Substitutions in a minibinder against a Paenibacillus AsnC/Lrp protein

The target is the transcription regulator AsnC/Lrp ligand binding domain-containing protein from Paenibacillus ginsengihumi.

Target sequence: MYFDVEVEWAHMDAVAKALLAADETTNVYQMSGRPHLHVHALLDDQEHAERYVRQLRGIEGITSVQAEFLITRYKERGALLI

Starting minibinder: SRPLTQAEYLEIVDIMYDMFKEEFREIGEEYGLSESEIKMVLYDMIFILINGPDDEELVEIVKEFLSEEQVEAIYELYEEIANR

The predicted pose of the binder on its target:
């Protein structure tokens, strides 16, 4: 699952470290010139996804969390997929 | 019908990737996706098929992406693992 995470600049390194400490998190990408992290995680069901988002929103420096499935993200961004 | 653990999802992902390896490799080469990225997309599609029957549009998107054979294989693997 994909997460767009808005982060205060002063907290960027600490937030990235906290995200990678969660077992669900597989990747964290910093967007050049933007106060955003792109995050991938592996979740069991919708209830687990909701707990993961609540956990993220509790991290100091995170100002926004938006979630979507990777297939929806790739379909939206490029009609790249067959 | 129970939710799977991450380990159970990854087991299905690995079996599916190996079973349909040429198809998934071709997608990876065409779109510049690594094997791990393709496996994460496959994980999300399995998640949707198993947990998201109430979201018919999202399920239909997955079924347009996957062949009928691939969807059937996912449900068969789910049945085997969920009944352990």
């Amino acid at each position: 699952m994909y997460f767009d995470v808005e982060v205060e600049w002063a907290h960027m390194d600490a937030v990235a470290k906290a995200l990678l400490a969660a077992d669900e998190t597989t990747n964290v990408y910093q967007m050049s010139g933007r106060p955003h992290l792109h995050v991938h995680a592996l979740l069991d069901d919708q209830e687990h996804a909701e707990r993961y988002v609540r956990q993220l929103r509790g991290i100091e420096g995170i100002t926004s969390v938006q979630a979507e499935f990777l297939i929806t993200r790739y379909k939206e961004r490029g009609a790249l997929l067959i | 019908s129970r939710p799977l653990t991450q380990a159970e999802y990854l087991e299905i992902v690995d079996i599916m990737y190996d079973m349909f390896k040429e198809e998934f490799r071709e997608i990876g080469e065409e779109y510049g996706l690594s094997e791990s990225e393709i496996k994460m997309v496959l994980y999300d599609m399995i998640f949707i098929l198993i947990n998201g029957p109430d979201d018919e549009e999202l399920v239909e998107i997955v079924k347009e992406f996957l062949s009928e054979e691939q969807v059937e294989a996912i449900y068969e693997l789910y049945e085997e693992i969920a009944n352990r």

All structures and changes in binding described here were predicted by computation, and none was confirmed by measurement.

1. Val71Ile was favored by the calculation and became the baseline. This position in the binder's fifth helix made no lasting contact with the target as either valine or isoleucine, so the contacts do not explain the gain. Isoleucine's extra carbon and higher helix propensity may have helped the binder's own fold.

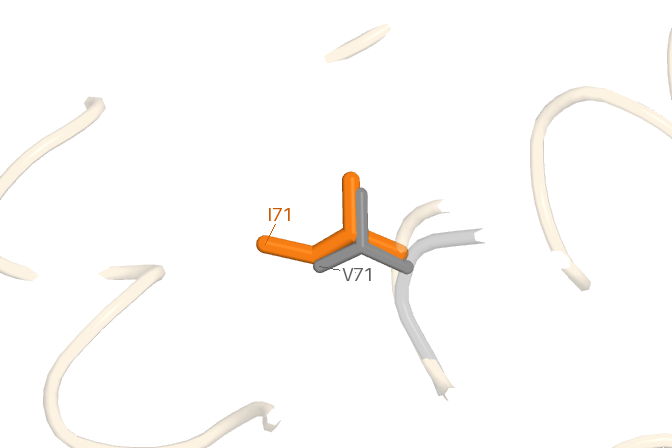
Val71Ile, with no target residue near enough to draw; close-ups show the old side chain in gray, the new one in orange and target residues in blue. Only one of the repeated predictions is pictured each time, with dashes for its possible hydrogen bonds; the description keeps to bonds found in a majority of the models.

2. Val41Phe/Tyr43Leu/Phe47Arg underperformed badly in silico, and the binder could not be placed reliably. All three positions lie in helix 3. Val41 had rested on target Leu80, Tyr43 had packed on target Leu42 and Leu43 and hydrogen-bonded to the latter's backbone, and Phe47 had lain against target Met1, Leu43, Asp44, Asp45 and Phe69. Arginine might seem suited to those aspartates, but it is a poor replacement for a ring among their nonpolar neighbors. The blame could not be assigned to one substitution.

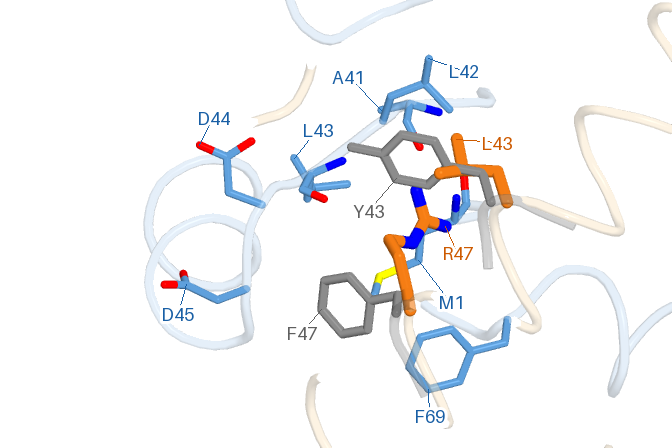
Phe47Arg and Tyr43Leu overlaid on the baseline pose, with target Met1, Leu42 through Asp45 and Phe69.

3. For Leu4Lys/Tyr43Glu/Asn51Glu, predicted affinity was much lower and the binding mode uncertain. Leu4, in the binder's opening loop, had only grazed target Asp44, while Asn51 in helix 3 had packed on target Asp45. Besides removing the Tyr43 ring, this mutant introduced glutamates near an acidic target loop, so repulsion may have added to the lost packing.

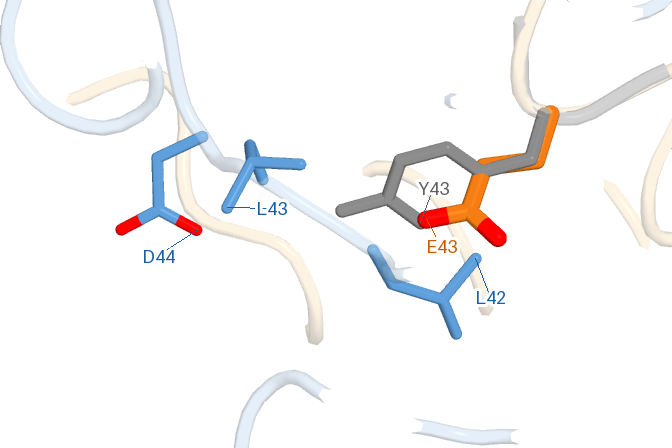
Tyr43Glu overlaid on the baseline pose, beside target Leu42, Leu43 and Asp44.

4. Gln6Asn/Asp44Ala/Glu64Ser was strongly disfavored by the calculation, which found no dependable pose. Gln6 in helix 1 had packed on target Leu42. The binder's Asp44, in helix 3, had hydrogen-bonded to the backbone of target Met1 and Leu70, and Glu64 in helix 4 had formed a salt bridge with target Lys75. Each side chain was shortened and two lost their charge, so any of them could have mattered.

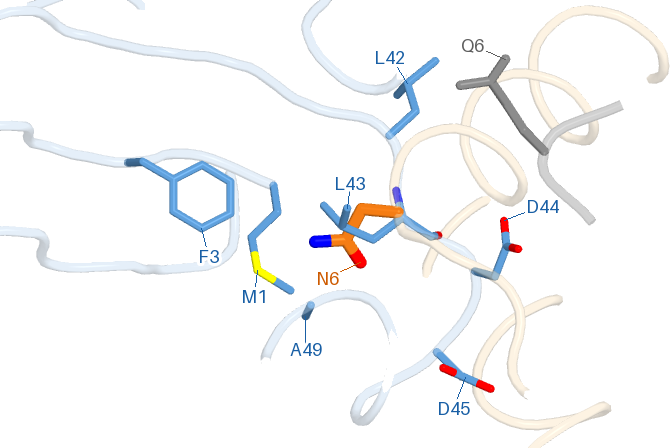
Gln6Asn overlaid on the baseline pose, with target residues including Met1 and Leu42 through Asp45.

5. Pro3Asn gave a much lower predicted affinity. Pro3, in the opening loop, had packed on target Asp45. Asparagine kept that contact and added a hydrogen bond to the same residue, and binder Leu10 gained packing on target Leu42. These contacts do not account for the drop. Proline's rigidity may have been worth more than a hydrogen bond that has to compete with water.

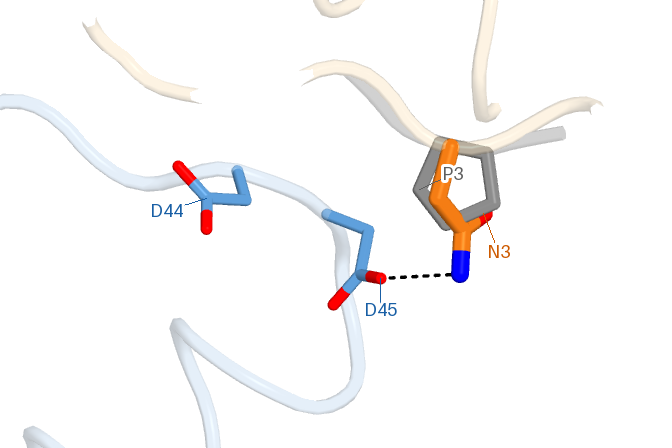
Pro3Asn beside target Asp44 and Asp45.

6. Gln6Ala fell far below the baseline in silico, leaving the complex poorly defined. Gln6 had packed on target Leu42 and used its own backbone to hydrogen-bond to target Asp44. Alanine could in principle still make that bond, which suggests that the glutamine side chain itself helped seat helix 1.

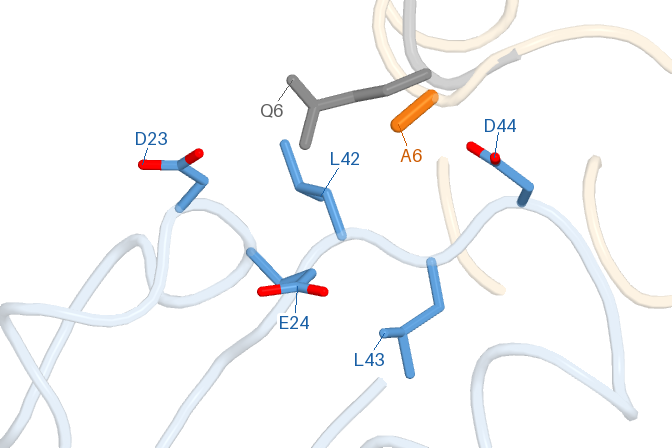
Gln6Ala with target Asp23, Glu24 and Leu42 through Asp44.

7. With Asn51His, predicted affinity dropped sharply and no trustworthy pose emerged. Asn51 had sat against target Asp45 at the end of helix 3. Histidine is also polar, but its ring is bulkier and presents its hydrogen-bonding atoms differently, so it may not have fitted so close to the target loop.

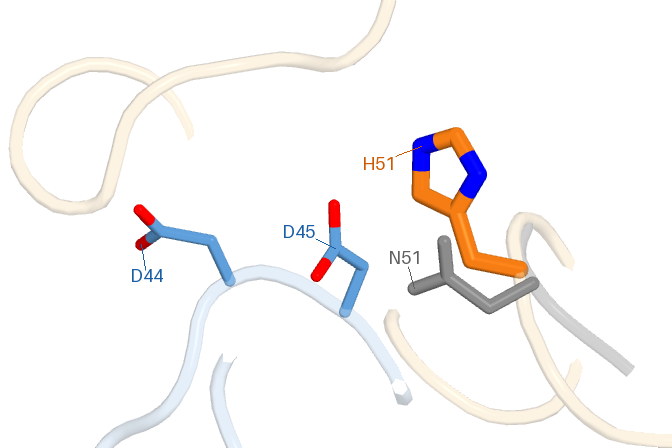
Asn51His beside target Asp44 and Asp45.

8. Gln6Tyr was heavily disfavored by the calculation, and the binder's placement became unreliable. A ring offers more surface for packing on target Leu42 than glutamine did, yet it fared poorly, as alanine had. The site appeared to need a particular fit, perhaps a slender, flexible side chain with a polar tip.

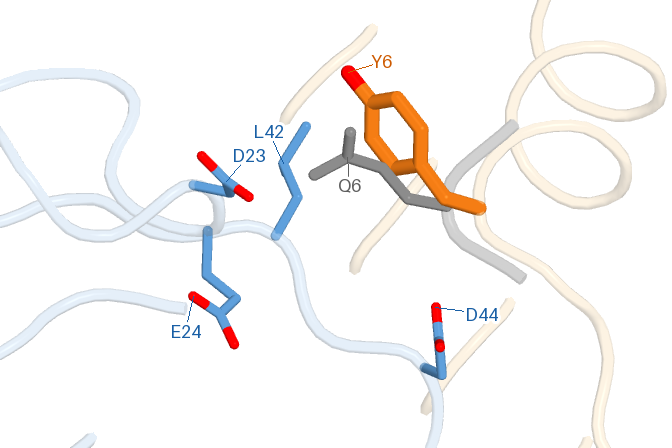
Gln6Tyr with target Asp23, Glu24, Leu42 and Asp44.

9. Leu58Lys underperformed by a wide margin in silico. This helix 4 position packed on target Phe69 both before and after. Elsewhere, binder Val41 gained contact with target Ile71, while binder Leu33 came off target Leu80 and binder Phe65 came off target Tyr74. Lysine's carbon chain can touch an aromatic ring, but bringing a charge into this nonpolar patch probably carried a cost and may have shifted the fit.

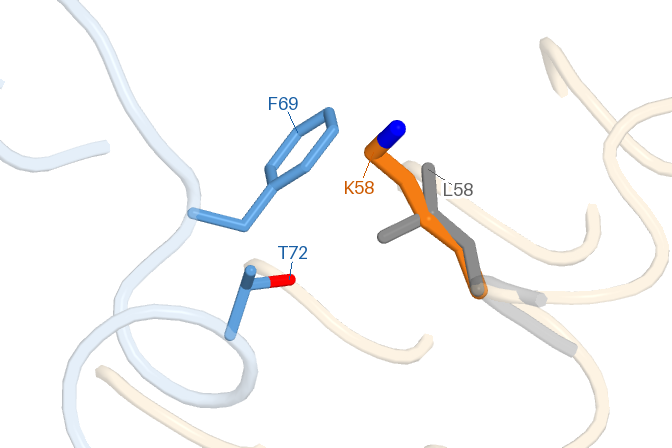
Leu58Lys near target Phe69 and Thr72.

10. Glu37His/Tyr43Trp/Val62Tyr had a far lower predicted affinity, with no convincing arrangement of the complex. Glu37 in helix 3 had only brushed target Leu80 and Leu81, and Val62 in helix 4 had been just as peripheral to target Ile71. Tryptophan kept position 43 aromatic but lacked the hydroxyl for tyrosine's bond to the target Leu43 backbone. That loss or the added bulk at any of these sites could have been responsible.

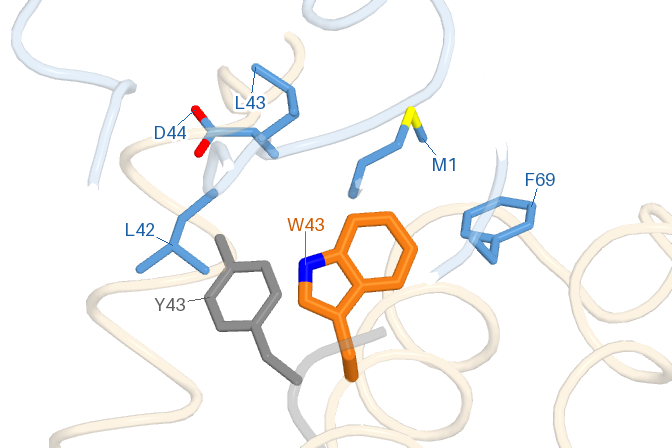
Tyr43Trp overlaid on the baseline pose, with target Met1, Leu42 through Asp44 and Phe69.

11. Lys63Arg was disfavored by the calculation, though less severely than the preceding mutants. Neither residue at this helix 4 position held a contact with the target, and the charge stayed the same. Binder Val41 picked up target Ile71, while binder Tyr43 lost its packing on target Leu43. The effect was presumably indirect, and the contacts offer no clear cause.

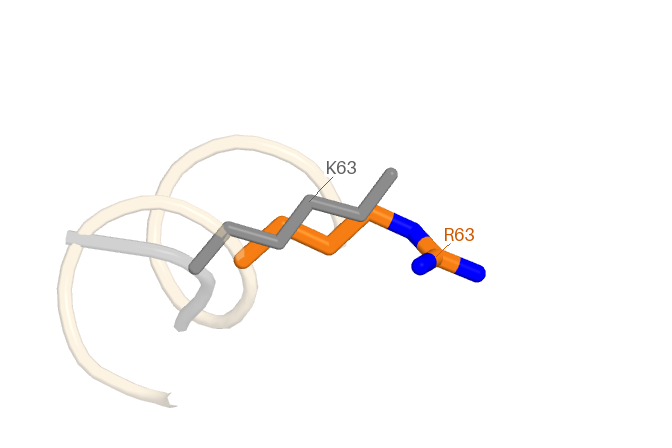
Lys63Arg, with no target residue within drawing distance.

12. Gln6Leu/Phe47Tyr/Phe65Ile did much worse in silico and yielded no credible pose. Leucine removed the amide of Gln6 beside target Leu42. Tyrosine added a hydroxyl to the closely surrounded Phe47 ring, and isoleucine replaced the helix 4 ring that had packed on target Tyr74. Position 6 had already proved sensitive, so this result could not show whether the other two substitutions were tolerable.

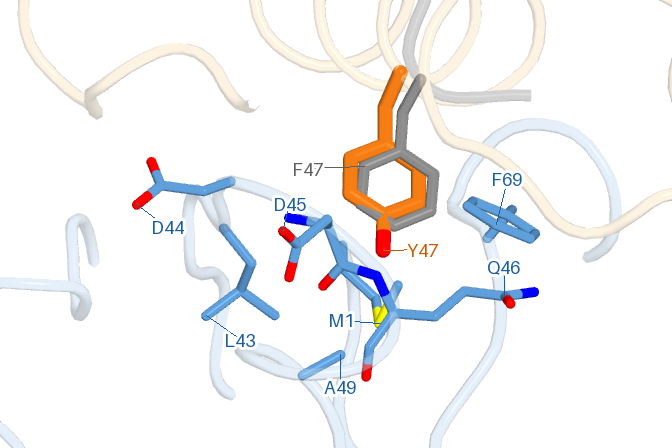
Phe47Tyr among target Met1, Leu43 through Gln46, Ala49 and Phe69.

13. Asp44Ile lowered predicted affinity greatly, and the binder no longer docked with any certainty. The binder's aspartate had packed on target Phe69 and Leu70 while hydrogen-bonding to the backbone of target Met1 and Leu70. Isoleucine might appear to suit such greasy neighbors, but its side chain cannot hydrogen-bond. Covering those backbone groups without giving them a partner was the likely penalty.

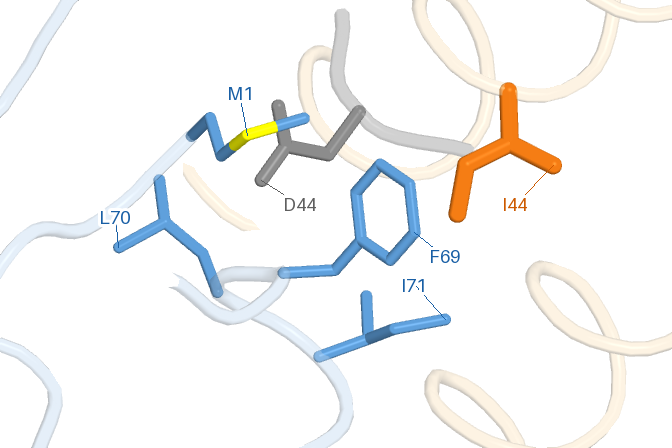
Asp44Ile overlaid on the baseline pose, with target Met1, Phe69, Leu70 and Ile71.

14. Pro3Asn/Asp18Asn/Phe47Met was markedly disfavored by the calculation, with its pose unresolved. Asp18 in helix 1 had made no persistent target contact. Methionine kept position 47 hydrophobic but gave up the flat ring that had lain against target Met1, Phe69 and the acidic loop. Since Pro3Asn had been costly alone, the methionine's share remained unknown.

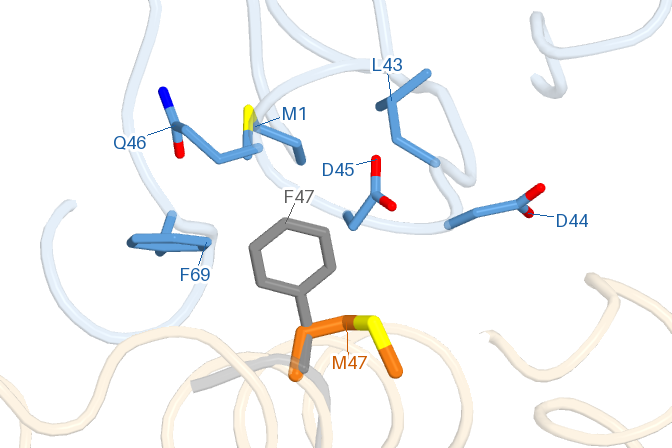
Phe47Met overlaid on the baseline pose, with target Met1, Leu43 through Gln46 and Phe69.

15. For Tyr43Phe, predicted affinity was far lower and the pose doubtful. This substitution removed only the hydroxyl, keeping the ring that had packed on target Leu42 and Leu43. It therefore gave the clearest evidence that the hydrogen bond to the target Leu43 backbone mattered, and that hydrophobic packing alone was insufficient here.

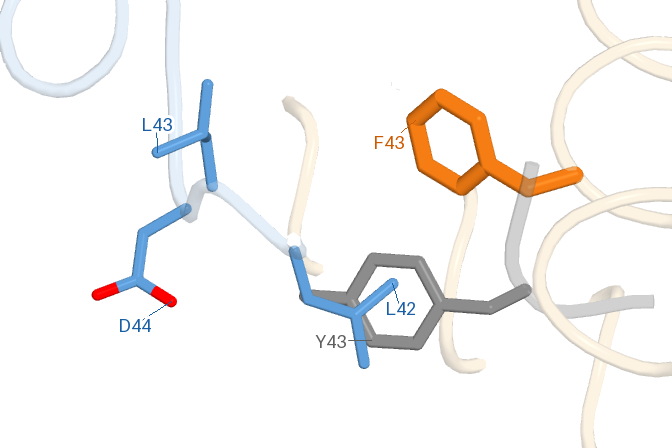
Tyr43Phe beside target Leu42, Leu43 and Asp44.

16. Tyr43Leu/Met45Asn/Ile48Val underperformed severely in silico, without a well-defined complex. In helix 3, Met45 had packed on target Ile71, and Ile48 on target Phe69 and Ile71. A polar asparagine and a smaller valine would be expected to cover that patch less well, though the missing Tyr43 hydroxyl could have been enough to explain the result.

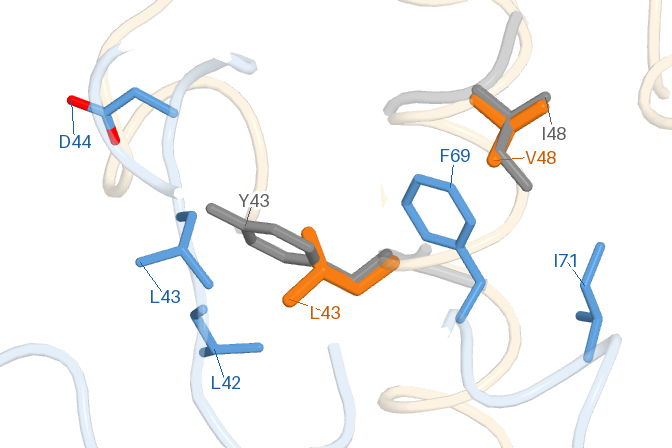
Tyr43Leu and Ile48Val overlaid on the baseline pose, with target Leu42 through Asp44, Phe69 and Ile71.

17. Tyr9Gln/Gly52Met/Glu56Gln outperformed the baseline by a wide margin in silico and replaced it. Tyr9 in helix 1 had packed on target Asp44 and hydrogen-bonded to its backbone, whereas glutamine bonded to the backbone of both target Leu43 and Asp44. Gly52, in the loop after helix 3, had made no regular contact, but methionine reached target Gln46 and Phe69. Position 56 in helix 4 stayed off the target. Binder Gln6 also gained a bond to the target Leu42 backbone and binder Phe47 gained packing on target Gln46, while binder Tyr43 lost packing on target Leu43. Better backbone pairing, added nonpolar surface and less negative charge near an acidic site could all have helped, but none was tested alone.

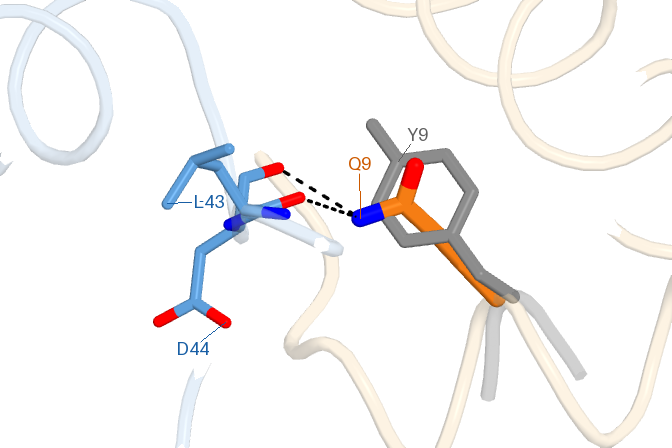
Tyr9Gln beside target Leu43 and Asp44.

18. Leu4Arg had a much lower predicted affinity than the new baseline. Despite its complementary charge, arginine only skimmed target Asp44, as leucine had. Binder Pro3 lost target Asp45, binder Gln9 lost its bond to the target Leu43 backbone, and binder Tyr31 lost target Leu80, although binder Val41 gained target Ile71. The substitution may have unsettled the opening loop without earning a salt bridge in return.

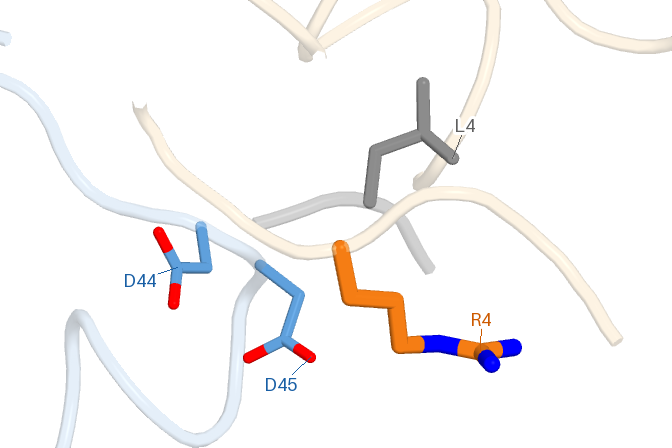
Leu4Arg near target Asp44 and Asp45.

19. Tyr43Asp was strongly disfavored by the calculation, and no reliable pose was found. In this baseline, tyrosine still packed on target Leu42 and hydrogen-bonded to the target Leu43 backbone. Aspartate is polar but much shorter, lacks the ring and brings negative charge toward target Asp44. Together with Tyr43Phe, this suggested a need for a hydroxyl held at the full reach of the ring.

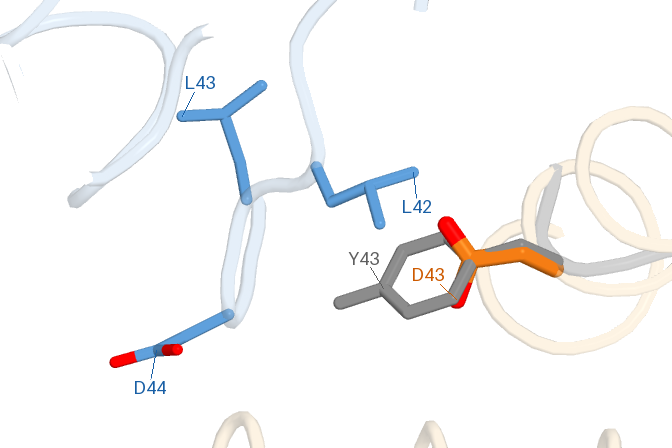
Tyr43Asp overlaid on the baseline pose, beside target Leu42, Leu43 and Asp44.

The best design overall was mutant 17, carrying Tyr9Gln/Gly52Met/Glu56Gln/Val71Ile relative to the start. Its predicted affinity was far higher than the starting design's, and its interface was modelled with confidence.

Final sequence: SRPLTQAEQLEIVDIMYDMFKEEFREIGEEYGLSESEIKMVLYDMIFILINMPDDQELVEIVKEFLSEEQIEAIYELYEEIANR

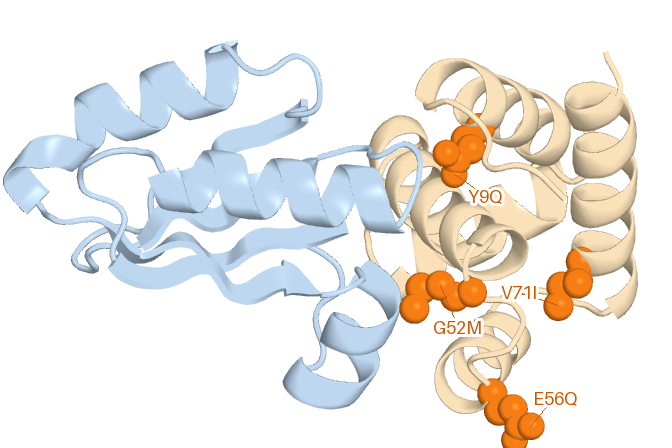
The whole final complex, with the target in pale blue, the binder in pale orange and side chains that differ from the start as orange spheres.

For this target, the predictions favor polar side chains placed precisely against exposed backbone. Binder Gln6, Gln9 and Tyr43 paired with the backbone of target Leu42 through Asp44, and binder Asp44 with that of target Met1 and Leu70. Single substitutions supported keeping Gln6, Tyr43 and Asp44, along with Pro3 and Asn51 against target Asp45.

The predictions also favor nonpolar cover for target Phe69 and Ile71, supplied by binder Met45, Phe47, Ile48, Met52, Leu58, Ile61 and Phe65. Of these, only Leu58 was tested alone. Binder Tyr31, Leu33, Met40 and Val41 extended the packing toward target Leu80 and Leu81, and binder Glu64 paired with target Lys75, though their individual value was not established.

The calculations argue against removing backbone hydrogen-bond partners, shrinking or enlarging Gln6, putting a charge beside target Phe69, and swapping residues in the opening loop merely to complement the target's aspartates.